# Fitting a minibinder to a bacterial dehydratase

The surface this binder covers on 3-hydroxyacyl-ACP dehydratase, a fatty acid synthesis enzyme from Bacteroidia, consists of an exposed strand edge, a neighboring helix and the loops around them. The 92-residue binder meets it with a strand, a helix and a loop of its own.

Target sequence: MMTLPHTTNGLIPQKHPFVLVDQIISVSDKITICHFTVPENHPLVDNGKLSEGGLVENIAQTAAAGNGYQAKELGMEVPIGFIAGIKKVKIIRLPDVLSILKTIVTQENRVMDYNLIKGEVFLNDELIASCNMKIYCPS

Starting binder: DEDEEEEAELPYLFYPIEFEDDDGLRIIARIRARRDKDGRLHTTLELNIRKPNGRRTRKKRDRDDYDPEQVRALALKAVFKEVVENEEEDDD

All structures and effects here are computed by a model, and none has been confirmed by experiment. Each mutant is built on and compared with the baseline, the best design so far. Mutations are always in the binder, and target residues are marked as such.

## Helix 2 and the paired strand

What does E69Y do in helix 2?

Prediction: affinity increases. E69 rests against target F18, whereas the tyrosine lies on target I80. Binder Y66 and A73 take over at target F18, and binder I17 gains target I86, so the benefit may come from broader nonpolar contact. This becomes the baseline.

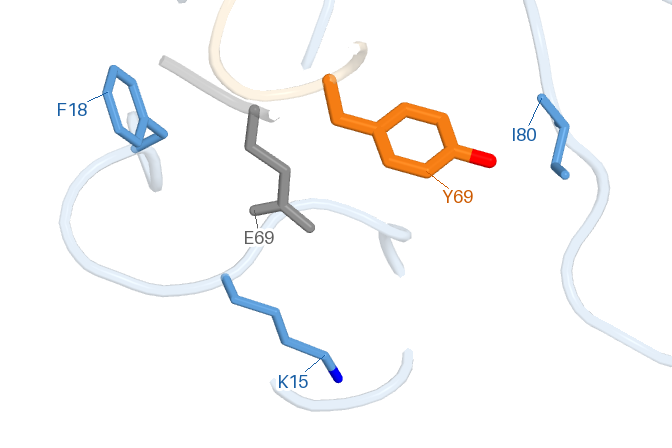
E69Y near target K15, F18 and I80, with the old side chain gray, the new one orange and target residues blue. Here and below, any dashes link polar atoms that lie close in one sampled model; some don't hold up in repeat predictions, and the text doesn't count them.

How about E20Q in strand 1?

Prediction: the mutation is neutral, and E20 stays. Either residue hydrogen bonds to target I86 backbone to backbone, which requires no particular side chain.

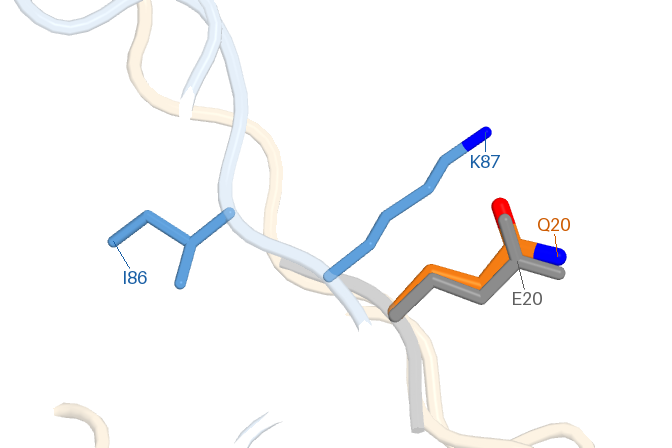
E20Q beside target I86 and K87.

What happens with P16L and Y66F in loops, plus K77R in helix 2?

Prediction: affinity decreases sharply. Arginine keeps lysine's bond to the target P43 backbone, its contact with target L44 and its salt bridge to target D46. Position 66 still meets target F18, and 16 remains peripheral. Binder Y15, however, loses target A84 and Y114, perhaps because replacing the adjacent proline loosens its loop.

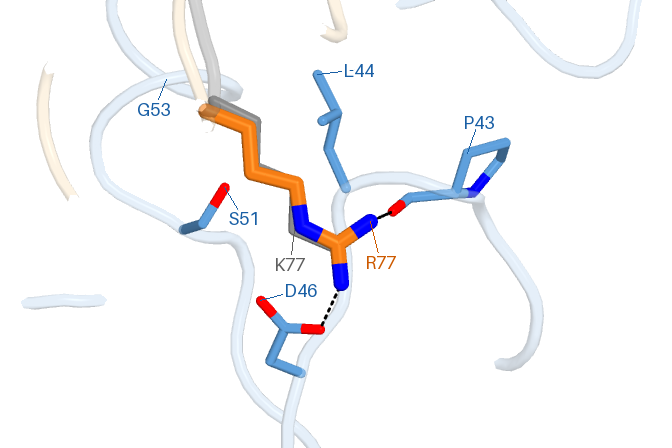
K77R with target P43, L44 and D46.

What if helix 2 carries R72H?

Prediction: the swap is deleterious. R72 forms a salt bridge with target E57, hydrogen bonds to the target G81 backbone and leans on target I83. Histidine, shorter and mostly uncharged, trades all this for contact with target F82, a likely cause of the decline.

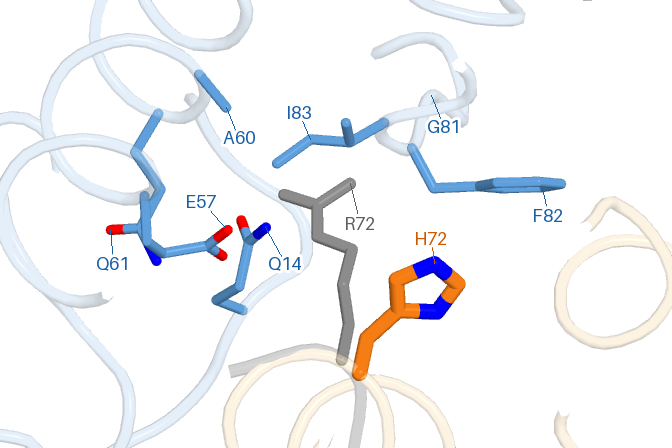
R72H among target E57, G81, F82 and I83.

How does I17L fare in strand 1?

Prediction: affinity decreases. Both isomers touch target I83 and I86, so the contacts offer no explanation. Isoleucine's preference for strands may matter.

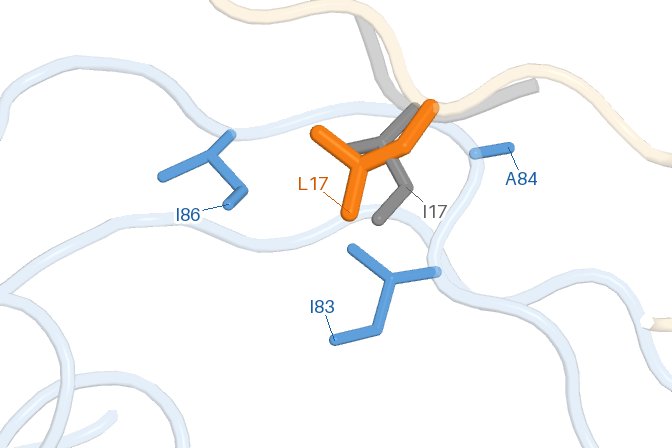
I17L beside target I83, A84 and I86.

And R72Y?

Prediction: this mutation is deleterious. Like histidine, tyrosine settles against target F82 and gives up arginine's polar bonds. Binder Y66 and L74 also lose target F18, suggesting that the ring disturbs the surrounding fit.

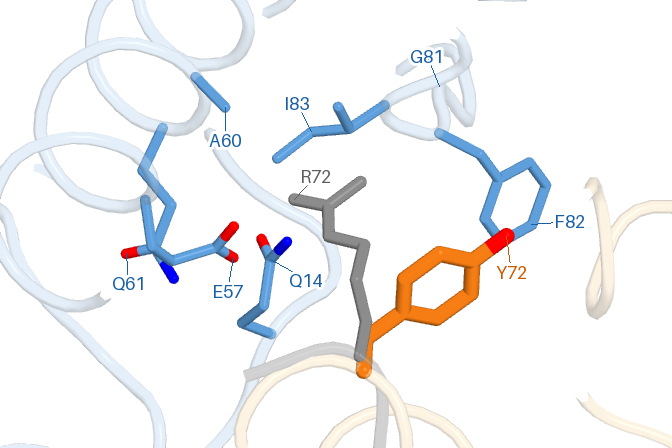
R72Y near target E57, G81, F82 and I83.

## The loop before strand 1 and the helix face

What comes of combining Y15L, Y66M and F80R?

Prediction: affinity decreases steeply, and the model cannot place the binder reliably. In the baseline, Y15 touches target F82, A84, Y114 and Y136, Y66 meets target F18, and F80 covers target E52, G53, V56 and V89. Removing these rings and putting a charge on a largely nonpolar patch could both contribute.

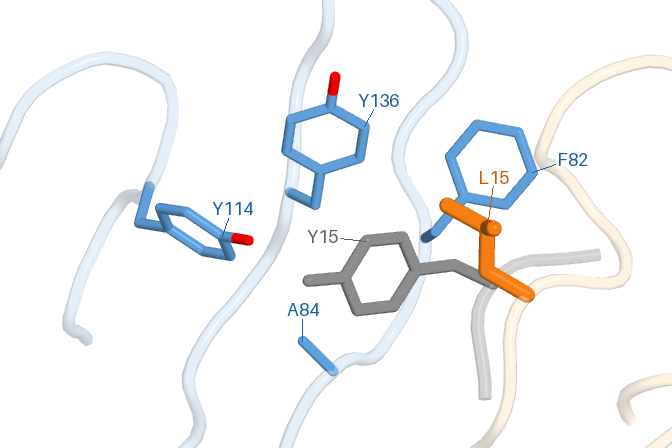
Y15L laid onto the earlier design's pose, with target F82, A84, Y114 and Y136.

What about Y15F alone?

Prediction: it is deleterious. Phenylalanine retains target F82, A84 and Y136 but loses target Y114, to which tyrosine hydrogen bonds. The hydroxyl seems useful to an aromatic ring in this baseline.

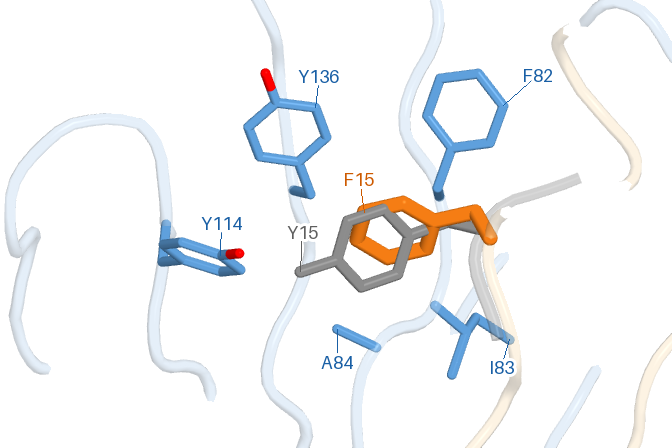
Y15F with target F82, A84, Y114 and Y136.

How do E20D, Y69R and R72L act together?

Prediction: they are strongly deleterious. D20 preserves the strand pairing. R69 leaves target I80 and bonds to the target P13 backbone, but sits near the like charge of target K15. L72 only grazes target E57, without the salt bridge. Both electrostatic changes are plausible culprits.

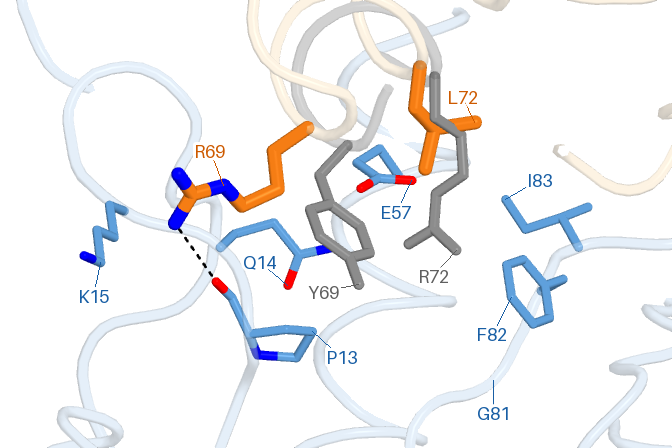
R72L and Y69R near target P13, K15, E57 and G81.

What follows from F14A in the loop, with F80M and V84R in helix 2?

Prediction: affinity increases, and all three enter the baseline. Position 14 lets go of target F82, while methionine covers the same patch as F80. V84 hardly reaches target E52, but arginine forms a salt bridge with it. That may drive the gain, though it is not isolated. Binder Y15 loses target Y114, so that bond appears dispensable.

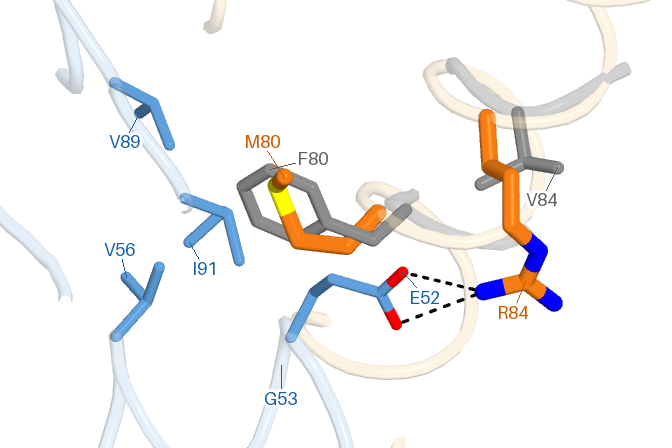
F80M and V84R with target E52, G53, V56 and V89.

## The strand edge and its flanks

What is the effect of Y15F, F19H and E20D?

Prediction: affinity decreases greatly. Position 15 shifts from target F82 and Y136 to target I83. H19 loses the phenylalanine's hold on target I86 and V89, and D20 loses both the backbone pairing and the salt bridge that E20 now makes with target K87. Polar histidine may suit this greasy spot poorly, since an earlier D20 mutant stays paired.

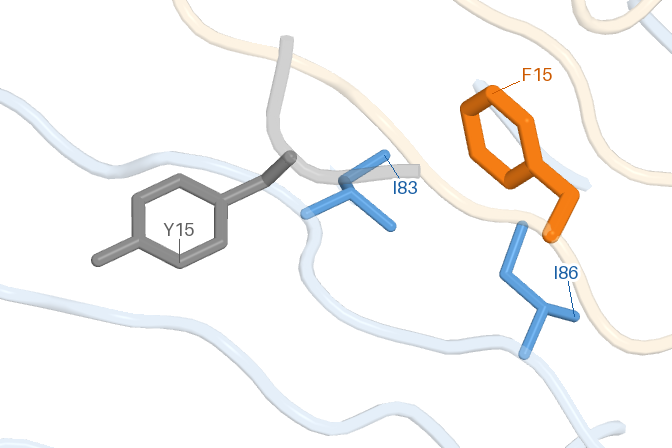
Y15F with target I83 and I86, the old binder laid onto the new pose.

What do K51Y, Y69Q and D92Q change?

Prediction: the set is neutral and is not kept. Positions 51 and 92 make no lasting target contact before or after. Q69 gives up tyrosine's contacts with target P13 and I80 and merely brushes target Q14, so the ring seems nonessential here.

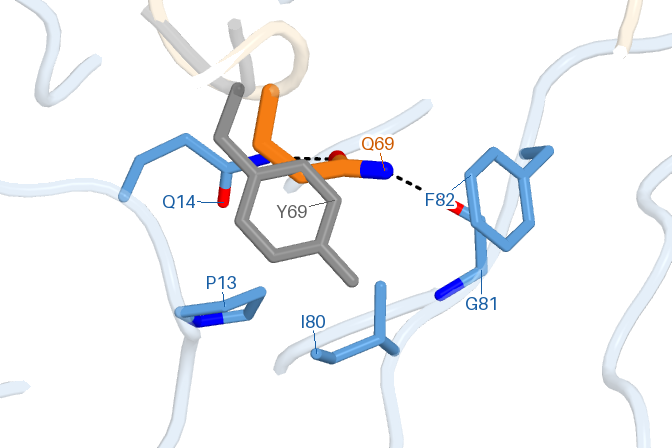
Y69Q near target P13, Q14 and I80.

Where does I17V lead?

Prediction: affinity decreases. Valine still touches target I83 and I86, and binder Y15 even regains its bond to target Y114. Valine also favors strands, so this result and I17L together suggest that isoleucine's exact size and shape matter.

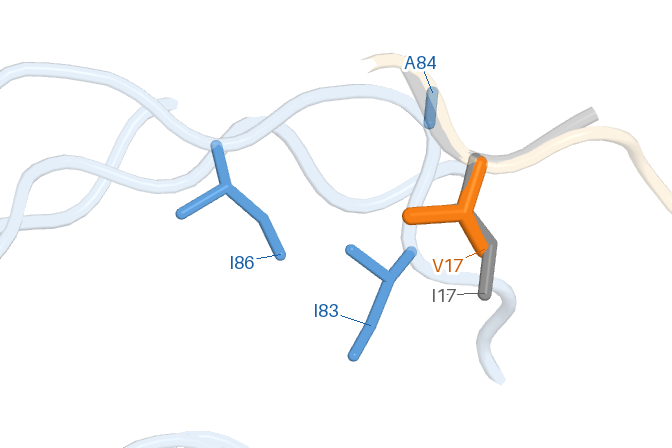
I17V beside target I83, A84 and I86.

What about Y15P, Y69Q and L76V together?

Prediction: the combination is beneficial and becomes the baseline. Proline keeps target F82 and Y136, perhaps while stiffening the loop, and binder A14 now reaches target F82. Q69 makes only glancing contacts. Position 76 moves from target V56 and E57 to target G53 and V56, where a compact side chain may sit closer. No mutation can be credited alone.

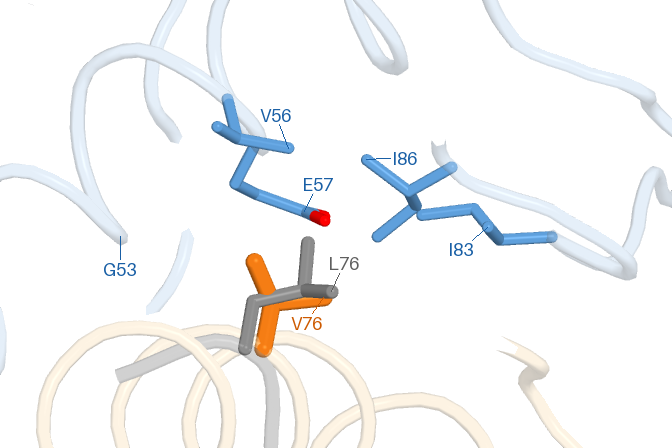
L76V with target G53, V56 and E57.

## Along the target helix and its neighbors

How does the binder respond to T43V, P52A and V76L?

Prediction: affinity decreases sharply. Positions 43 and 52 have no stable target contact in either form. Leucine leaves target G53, keeps V56 and adds E57 and I83, while binder A73 and L74 lose target F18. The larger side chain may displace helix 2, though effects on the binder's fold remain possible.

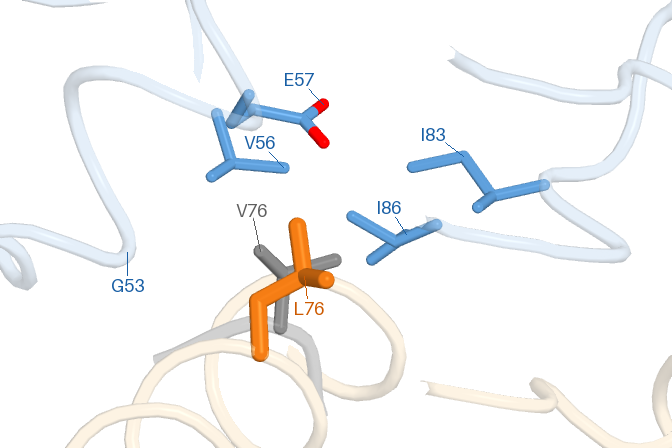
V76L with target G53, V56, E57 and I83.

And T43V and V76L with Q70G?

Prediction: this set is deleterious. V43 stays out of contact, L76 makes the same exchange, and binder A73 and L74 again lose target F18. Glycine gives up Q70's packing against target Q14 and F18 and its bond to the target K15 backbone, which binder Q69 picks up. The recurring losses implicate leucine, although T43V is present both times.

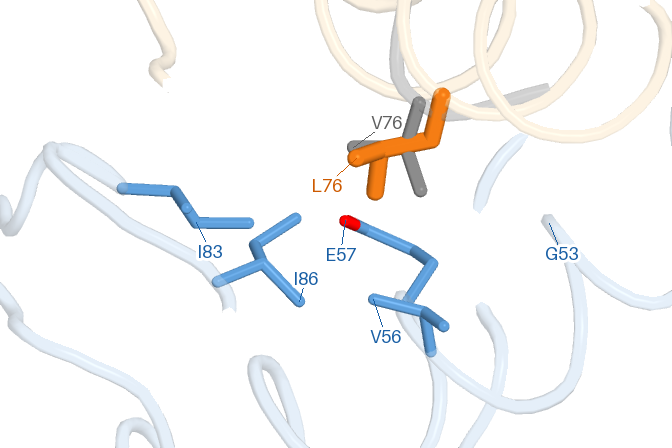
V76L beside target G53, V56, E57 and I83.

What results from E18L, F19W and R84L?

Prediction: affinity decreases. L18 keeps the backbone bonds to target A84 and I86, and W19 still covers target I86 and V89. L84 touches target E52 but cannot form a salt bridge, the most visible loss and a possible cause.

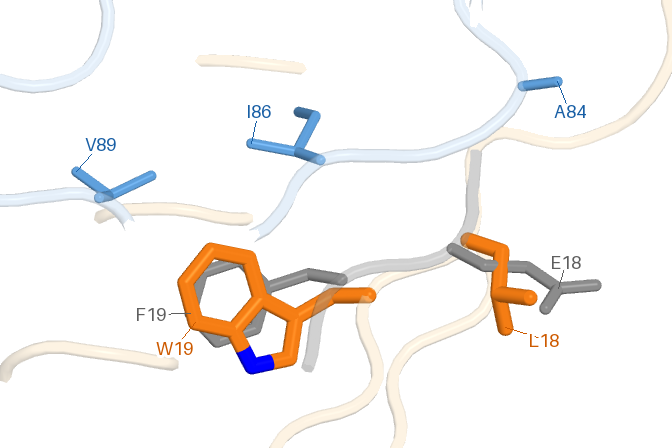
E18L and F19W along target A84, I86 and V89.

What do L41W, Q70G and R72I do?

Prediction: together they are neutral, and the baseline stands. Position 41 remains out of contact. G70 only skims target F18, losing target Q14 and K15, and I72 exchanges arginine's polar bonds for a faint touch on target F82. The contacts do not explain this tolerance, which cautions against calling R72 indispensable.

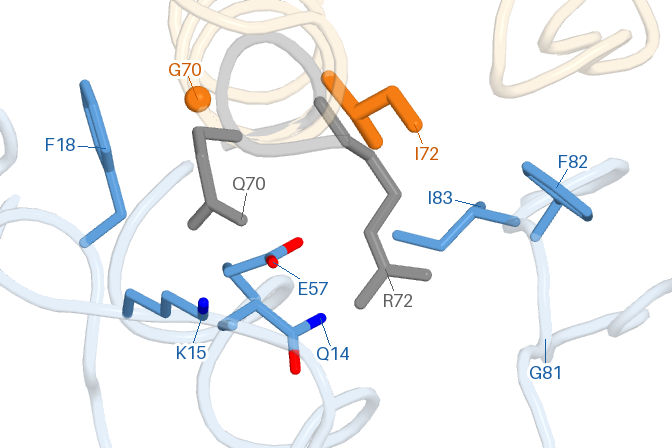
R72I and Q70G near target Q14, K15, F18, E57 and F82.

## What this surface wants

The best design carries F14A, Y15P, E69Q, L76V, F80M and V84R. Its predicted affinity is far above the start's, and its interface is modelled with confidence.

Final binder: DEDEEEEAELPYLAPPIEFEDDDGLRIIARIRARRDKDGRLHTTLELNIRKPNGRRTRKKRDRDDYDPQQVRALAVKAVMKEVRENEEEDDD

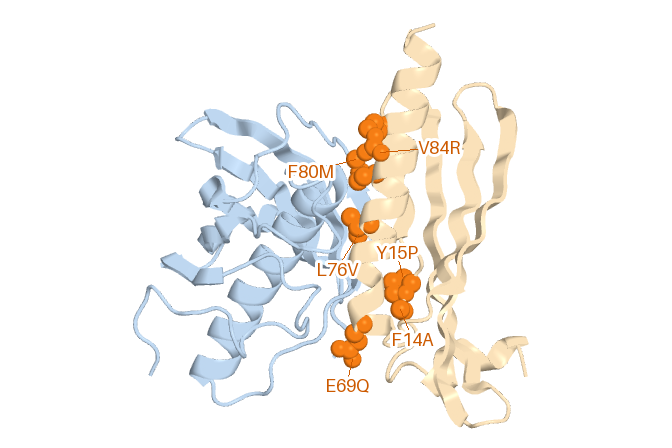
The final complex, target pale blue and binder pale orange, with side chains that differ from the start as orange spheres.

The predictions favor a strand that pairs with target A84 and I86 through the backbone of binder positions 18 and 20. Beside these, they prefer isoleucine at 17 and a nonpolar ring at 19. In the preceding loop, A14 and P15 suffice to cover target F82 and Y136.

On helix 2, they favor compact V76 and nonpolar M80 over target G53 and V56, with A73 and L74 against target F18. Positive side chains line this core: binder R72, K77 and R84 pair with target E57, D46 and E52, respectively.

The changes to avoid are leucine or valine at 17 and histidine or tyrosine at 72. Evidence from combined mutations also argues, less firmly, against histidine at 19, arginine at 69 or 80, a return to leucine at 76, and losing the charge at 84.